Q: The target is an archaeal HicB-like antitoxin domain-containing protein, with this sequence: MELQLTAVLRKEDVGGYSSVCPELEVASQGETVDEAIENLKEATELYLEGAKELGVLNEKLSEAGIEIKEGCVRKSPVLTTPIHAVMPA

The starting binder is a nanobody, numbered sequentially rather than by an antibody scheme: QVQLVESGGGVVQTGDSLMLSCTVSGHISSSSVMGWFRQTPRKQREFVAAISYSSRLKIYGNSVKGRFTVSRDNAKNMVYLRMNSLKPEDTAVYFCAVLLFLRGSMTERELYDYWGQGTQVTVSS

Computed backbone of the complex, before any changes:
Amino acid sequence: MELQLTAVLRKEDVGGYSSVCPELEVASQGETVDEAIENLKEATELYLEGAKELGVLNEKLSEAGIEIKEGCVRKSPVLTTPIHAVMPA
Amino acid sequence: QVQLVESGGGVVQTGDSLMLSCTVSGHISSSSVMGWFRQTPRKQREFVAAISYSSRLKIYGNSVKGRFTVSRDNAKNMVYLRMNSLKPEDTAVYFCAVLLFLRGSMTERELYDYWGQGTQVTVSS
Repeated sequence: MELQLTAVLRKEDVGGYSSVCPELEVASQGETVDEAIENLKEATELYLEGAKELGVLNEKLSEAGIEIKEGCVRKSPVLTTPIHAVMPA
Repeated sequence: QVQLVESGGGVVQTGDSLMLSCTVSGHISSSSVMGWFRQTPRKQREFVAAISYSSRLKIYGNSVKGRFTVSRDNAKNMVYLRMNSLKPEDTAVYFCAVLLFLRGSMTERELYDYWGQGTQVTVSS
């Protein structure tokens, strides 16, 4: 079973990328975009495994707004959209 | 309850290599993360490296990437930090720590549950 989550990446001034999964508040990093994504995936899976081991997986998913019904993943609460802002004079 | 004991620190010259070990006593699960941090007298503990139980996830601080390697031997309950191309800036007390269950980032010292007493590494010019 796969869960669809969001990865948000930021290029860092010191080089490399940071990555975060806003639904679960898990974070990682990498030298490239692909590495930062793969590391975030691994970290997220580790988080989910730990939450299951502790018996709190459903609680944590519910807190994140993620619904799972009868083994089906339904939706992530995270939406992304560009905005336009005016720079000061 | 988990106990961590670091070993392998010492005094070395610039350019040398050194390997630190961390002995883990007590139960940790396959969901755990082991971390290495370091501290100089006037600074907060700085993240050095982390490794998941399976070793599938390894991450490094920017200042040590390419020079340090973290590894582990779960059969021996040991975690290692191999430090190559050492610089005077690497002089610090090195701490092993465990994050029993990942939450947030592996780089955040405040999230780690148990800490060792530390081992001193001194790199001479």

Where do they meet?

A: The site on the target spans a helix, from Asn39 to Leu54, and a strand, from Glu25 to Gln29, with Glu31 in a loop beyond it. Every structure and outcome here is computed, not measured. Each mutant carries one change to the binder and is compared with the incumbent, the best design so far.

Q: A colleague wonders whether changing phenylalanine 101 to glycine makes binding weaker or stronger. What is your opinion?

A: Far weaker, by prediction. In CDR3, Phe101 lies against Gly50, Glu53 and Leu54 of the target helix, and without its ring no reliable binding pose emerges. The target's glycine probably leaves a flat patch that a ring covers well.

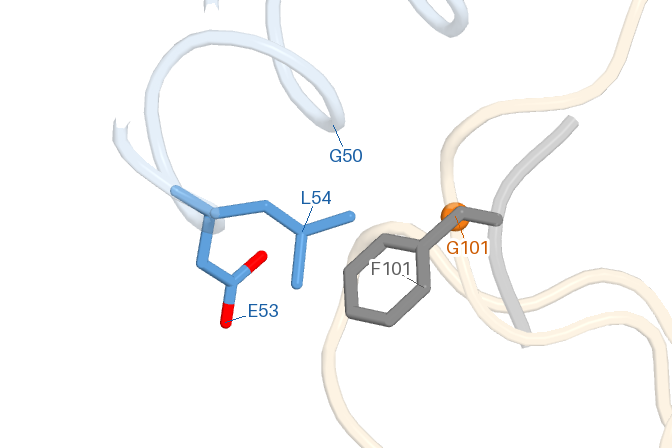
Phenylalanine 101 to glycine beside target Gly50, Glu53 and Leu54, with the old side chain gray, the new residue orange and target residues blue. The close-ups each come from a single predicted structure, whose polar contacts are dashed; the text goes by what most predictions agree on, which may be fewer bonds.

Q: Assuming the leucine 102 to glycine mutant were built, would it beat the incumbent?

A: Probably not; it is predicted to fall far short. Leu102 rests on target Ala43 and Leu46. Glycine has no side chain to cover that hydrophobic surface, and the binder's placement becomes uncertain.

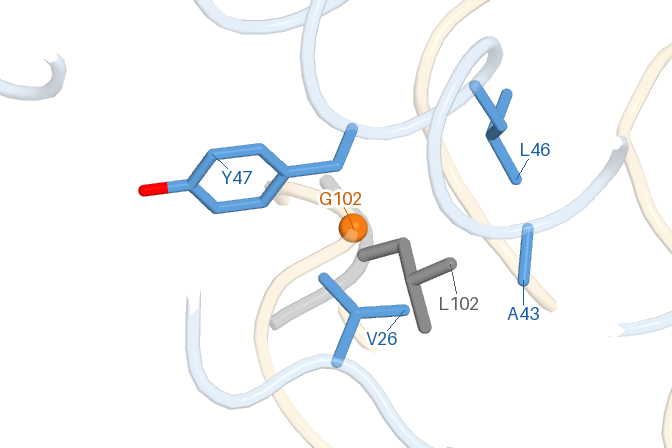
Leucine 102 to glycine, with target Val26, Ala43, Leu46 and Tyr47.

Q: Up, down or flat: how does serine 52 to tryptophan affect binding?

A: Sharply down, as computed. Ser52 in CDR2 only grazes target Leu46, and the mutant has no dependable pose. There may be too little room for a bulky ring.

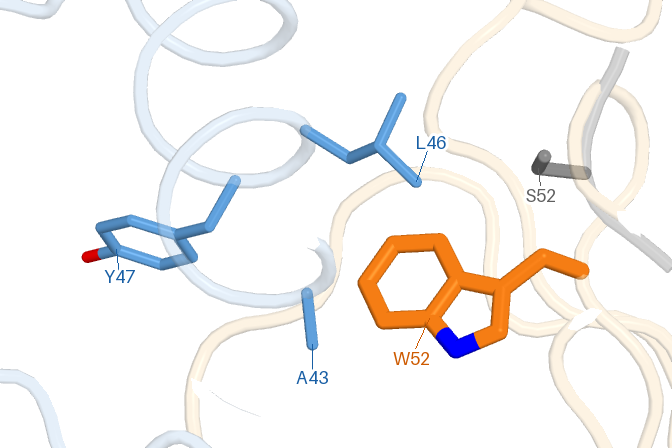
Serine 52 to tryptophan, with target Ala43, Leu46 and Tyr47.

Q: Can you tell me whether glycine 104 to phenylalanine improves or worsens binding?

A: Neither; the prediction is about neutral, so glycine stays. Both residues form a backbone-to-backbone hydrogen bond with target Ala27. The ring adds contact with target Glu25, to no evident benefit.

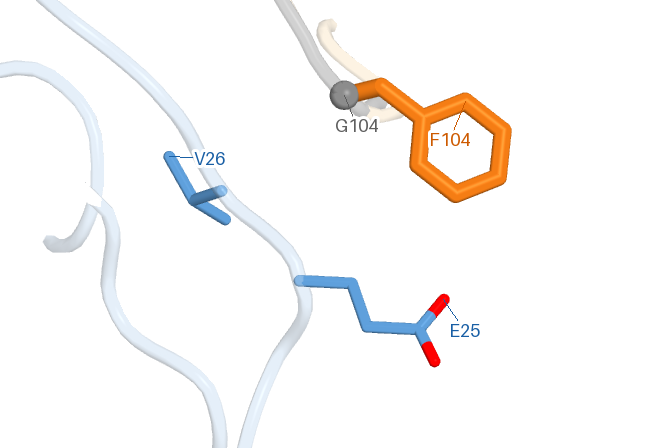
Glycine 104 to phenylalanine, with target Glu25 and Val26.

Q: If the incumbent acquires isoleucine 59 to glutamine, which way does binding move?

A: Downward, in the prediction. Ile59 brushes target Ser28 and Asn39, whereas glutamine leans on target Gln29. Elsewhere, binder Ser31 loses its hydrogen bond to the target's Gly50 backbone, and binder Lys65 its salt bridge to target Glu35. Those losses may outweigh the new contact.

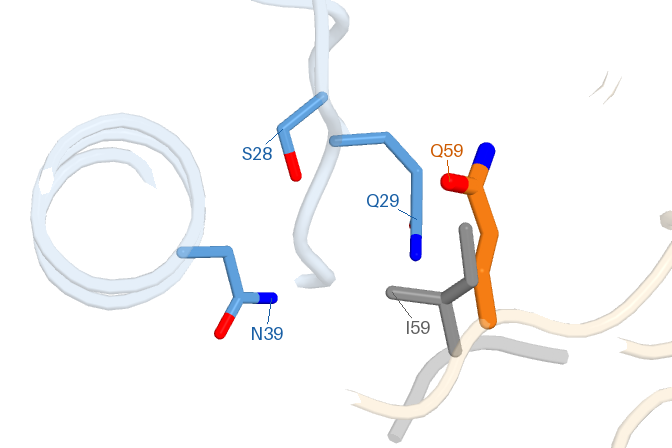
Isoleucine 59 to glutamine, with target Ser28, Gln29 and Asn39.

Q: Identify the impact of serine 105 to alanine on binding strength.

A: Predicted strength decreases. Alanine sits more closely against target Ala27 than serine does, so contact alone does not explain the drop. Losing the polar hydroxyl may matter.

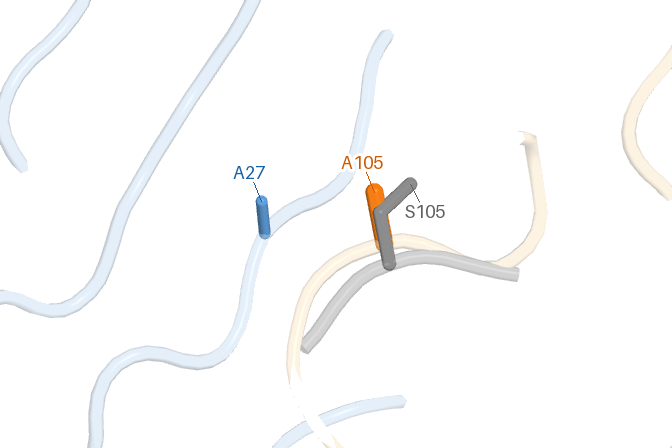
Serine 105 to alanine, with target Ala27.

Q: My colleague asks how serine 29 to threonine compares with the incumbent. What is your view?

A: It is expected to bind more poorly. This CDR1 position keeps its hydrogen bond to target Glu53 and adds packing there. However, binder Phe101 loses contact with that glutamate, and binder Ser31 loses its bond to target Gly50, suggesting that the extra methyl disturbs its neighbours.

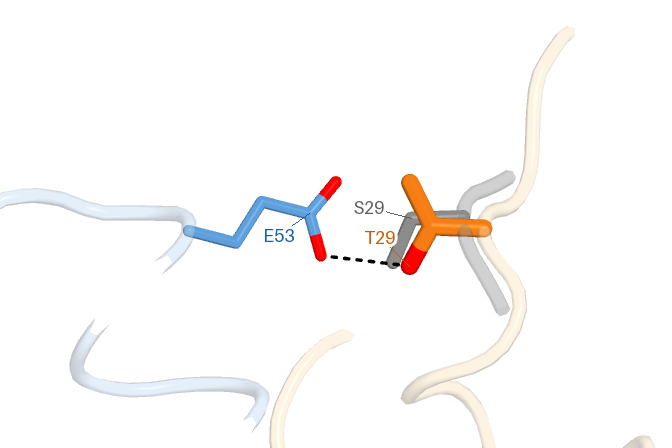
Serine 29 to threonine, with target Glu53.

Q: Would a serine 105 to aspartate mutant, if built, beat the incumbent?

A: Most likely, yes: predicted binding improves, and it becomes the incumbent. Aspartate settles against target Ala27, which serine only skims. Binder Arg103 gains contact with target Tyr47, though binder Ser31 loses its hydrogen bond to target Glu53. Since alanine also reaches Ala27, the gain may come from how the carboxylate positions CDR3.

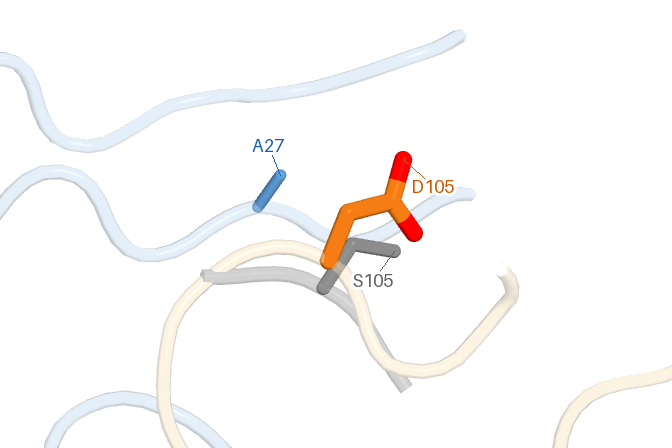
Serine 105 to aspartate, with target Ala27.

Q: Does glycine 104 to leucine send binding up, down or leave it flat?

A: Far down, by prediction. Glycine's backbone bond to target Ala27 gives way to a complex that cannot be placed reliably. Size alone is an unlikely cause, given the earlier tolerance of phenylalanine.

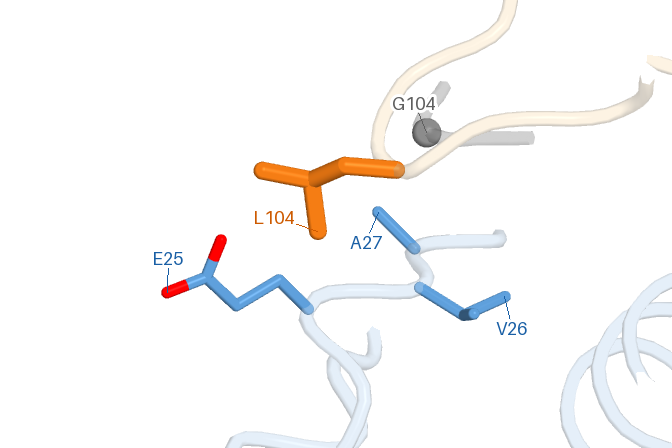
Glycine 104 to leucine, with target Glu25, Val26 and Ala27.

Q: With Asp105 in the binder, does glycine 104 to phenylalanine improve or worsen binding?

A: It worsens modelled binding. The ring again meets target Glu25, and the backbone bond survives. Binder Ser31 regains its bond to target Glu53 and binder Ile59 contacts target Asn39, but binder Arg103 leaves target Tyr47. A previously neutral change may thus undo what aspartate brings.

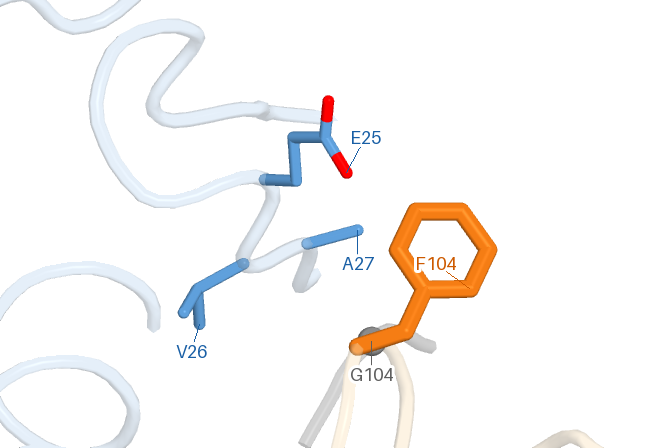
Glycine 104 to phenylalanine, with target Glu25, Val26 and Ala27.

Q: Suppose the incumbent takes on arginine 56 to tyrosine. Where does binding go?

A: Steeply downward, as predicted. Arg56 lies along target Glu42 and forms a salt bridge with it. Tyrosine hardly reaches that glutamate and has no positive charge, which probably explains the loss.

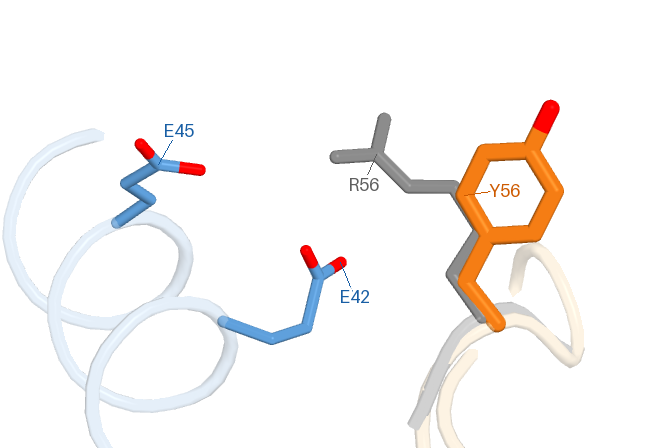
Arginine 56 to tyrosine, with target Glu42 and Glu45.

Q: What impact does methionine 106 to threonine have?

A: Computed binding strength decreases greatly. Met106 makes only faint contact with target Ala27 and Ala43, yet threonine leaves no trustworthy pose. A short, branched side chain may fill the space poorly or distort the loop.

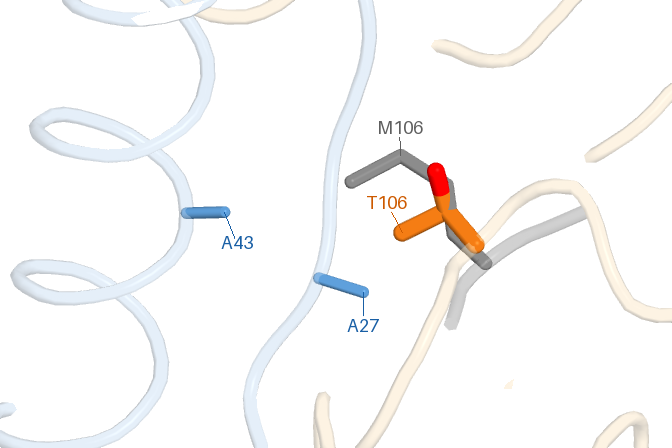
Methionine 106 to threonine, with target Ala27 and Ala43.

Q: What should I tell a colleague who asks whether leucine 102 to proline binds better or worse?

A: Worse, according to the prediction. Proline keeps target Leu46 but gives up Ala43. Binder Ser31 trades its bond to target Gly50 for one to Glu53 and contact with Glu49, binder Phe101 trades target Glu53 for Tyr47, and binder Leu57 loses target Asn39. The rearrangement apparently cannot make up for leucine's reach.

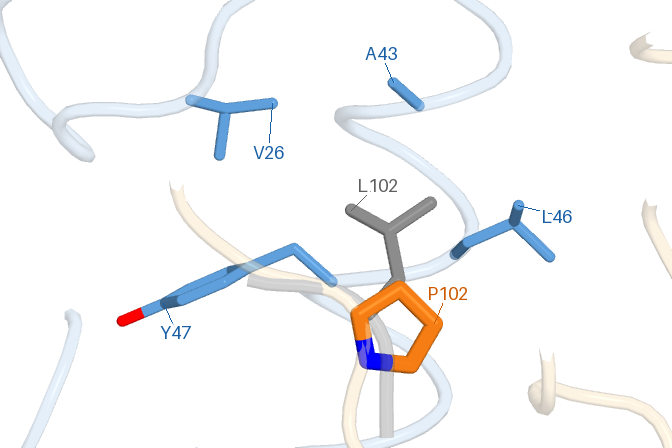
Leucine 102 to proline, with target Val26, Ala43, Leu46 and Tyr47.

Q: Assuming serine 52 to threonine were made, would it outdo the incumbent?

A: Probably not; its predicted binding is far weaker. Threonine presses more closely on target Leu46, but the hydrogen bonds from binder Ser29 to target Glu53 and from binder Tyr60 to target Gln29 disappear, as does binder Phe101's contact with target Gly50. Together with tryptophan, this suggests that even a little extra bulk displaces the binder.

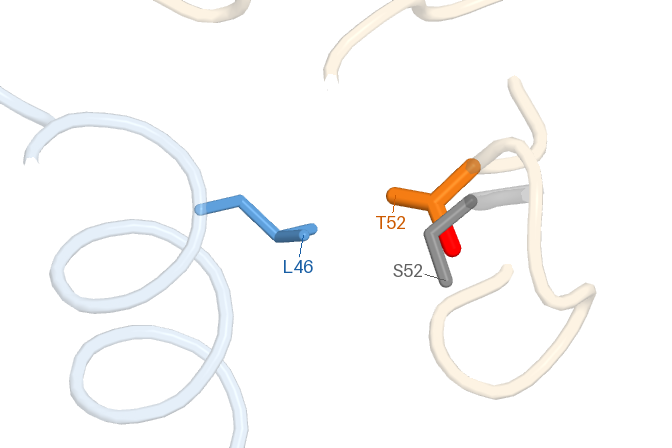
Serine 52 to threonine, with target Leu46.

Q: Up, down or flat for methionine 106 to tyrosine?

A: Up, in the prediction, making this the incumbent, with Asp105 retained. In place of methionine's glancing contacts, tyrosine lies against target Ser28 and hydrogen-bonds to it. That added hold on the strand seems to outweigh binder Leu57 losing contact with target Glu42.

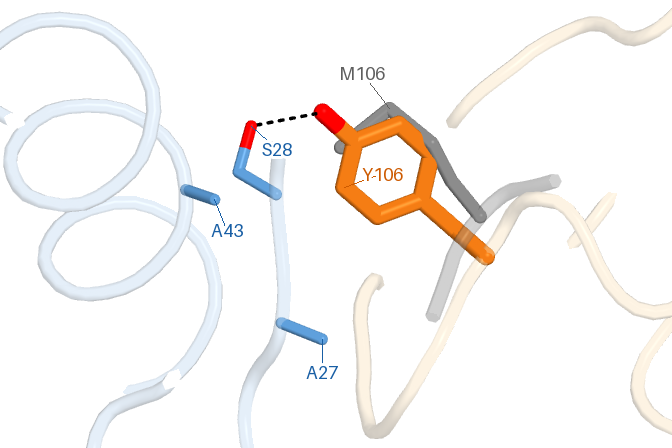
Methionine 106 to tyrosine, with target Ala27, Ser28 and Ala43.

Q: Does glycine 104 to asparagine improve binding or worsen it?

A: It greatly worsens predicted binding. Where glycine bonds to the backbone of target Ala27, asparagine yields no convincing pose. Glycine's flexibility may help the loop meet the strand, though the contacts do not explain why phenylalanine is less harmful.

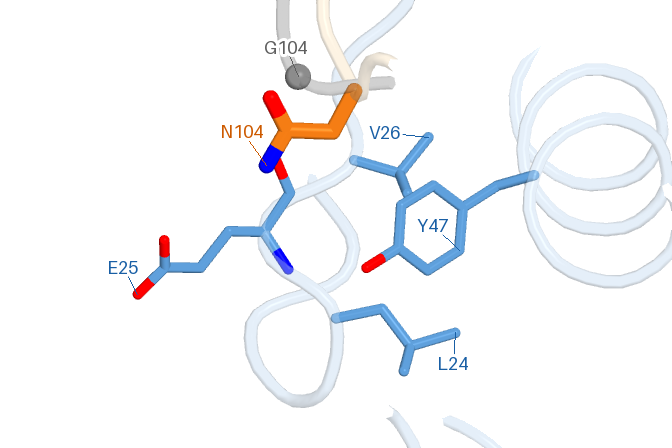
Glycine 104 to asparagine, with target Leu24, Glu25, Val26 and Tyr47.

Q: If the incumbent acquires serine 31 to threonine, in which direction does binding move?

A: Probably nowhere; the prediction stays about flat, and serine is kept. Threonine exchanges the hydrogen bond to the target's Gly50 backbone for packing against Glu49 and Gly50, apparently an even trade.

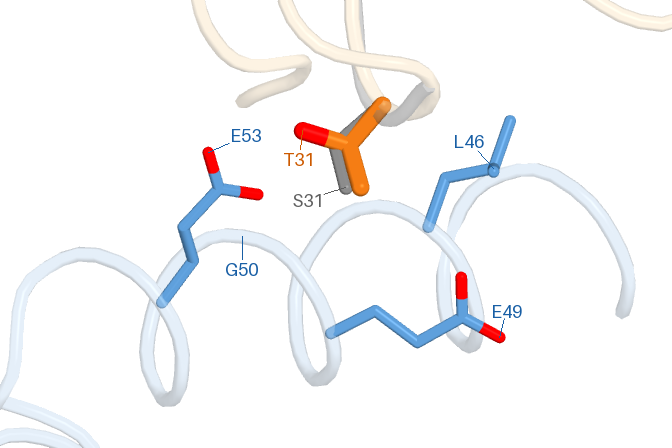
Serine 31 to threonine, with target Leu46, Glu49, Gly50 and Glu53.

Q: Identify the effect of phenylalanine 101 to serine.

A: Expected binding strength falls steeply, and the pose becomes unreliable. Like glycine, serine is presumably too small to replace the ring over target Gly50, Glu53 and Leu54.

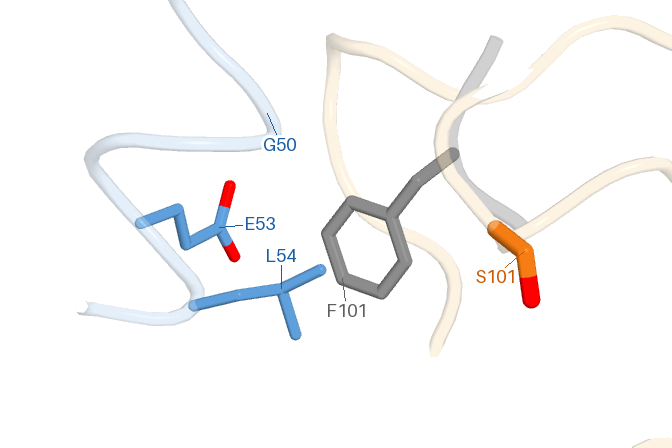
Phenylalanine 101 to serine, laid onto the earlier design's pose, with target Gly50, Glu53 and Leu54.

Q: My colleague is curious about aspartate 105 to glutamine. Does it bind more strongly or more poorly?

A: Far more poorly, by prediction. Aspartate nestles against target Ala27, while the glutamine mutant cannot be positioned with confidence. Glutamine is both longer and uncharged, so either difference could be responsible.

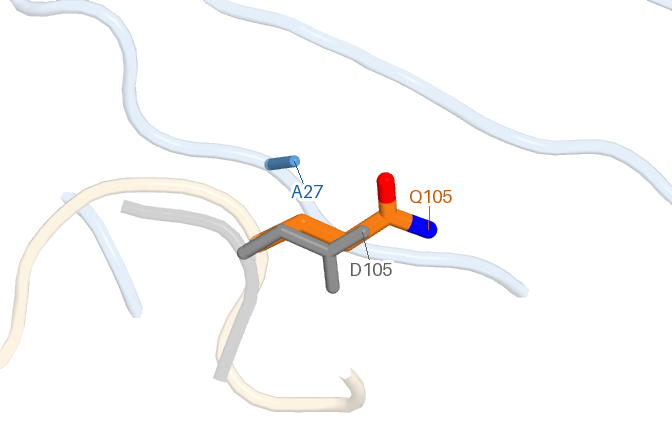
Aspartate 105 to glutamine, with target Ala27.

Q: Which design is best overall?

A: The one combining serine 105 to aspartate with methionine 106 to tyrosine. It is predicted to bind far better than the start, with a confidently modelled interface. Its sequence is: QVQLVESGGGVVQTGDSLMLSCTVSGHISSSSVMGWFRQTPRKQREFVAAISYSSRLKIYGNSVKGRFTVSRDNAKNMVYLRMNSLKPEDTAVYFCAVLLFLRGDYTERELYDYWGQGTQVTVSS

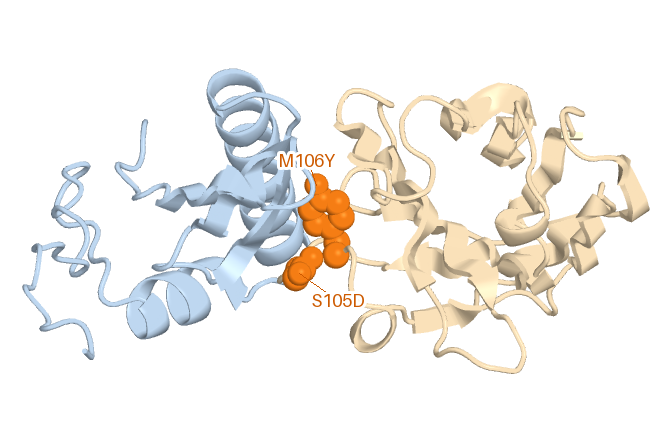
The whole final complex, with the target pale blue, the binder pale orange, and the changed binder side chains, Asp105 and Tyr106, as orange spheres.

Q: What does this target want from a binder?

A: Along the helix, the predictions favor substantial hydrophobic side chains: binder Phe101 over target Gly50, Glu53 and Leu54, and binder Leu102 over target Ala43 and Leu46. They also favor a positive charge, binder Arg56, opposite target Glu42, and a small hydrogen-bonding residue, binder Ser29, at target Glu53.

Along the strand, they favor binder Gly104 pairing with the backbone of target Ala27, the short, acidic Asp105 beside it, and binder Tyr106 bonding to target Ser28. Binder Ile59 and the backbone of framework Tyr60 meet target Gln29, while framework Lys65 forms a salt bridge with target Glu31, although no mutant tests those framework positions.

In the binder, the predictions argue against shrinking Phe101 or Leu102, enlarging Ser52, replacing Gly104, making Ile59 polar, putting threonine at 106, or giving up the charges of Arg56 and Asp105. Position 31 accepts serine or threonine. An added contact is no guarantee of better predicted binding, especially when hydrogen bonds elsewhere are lost.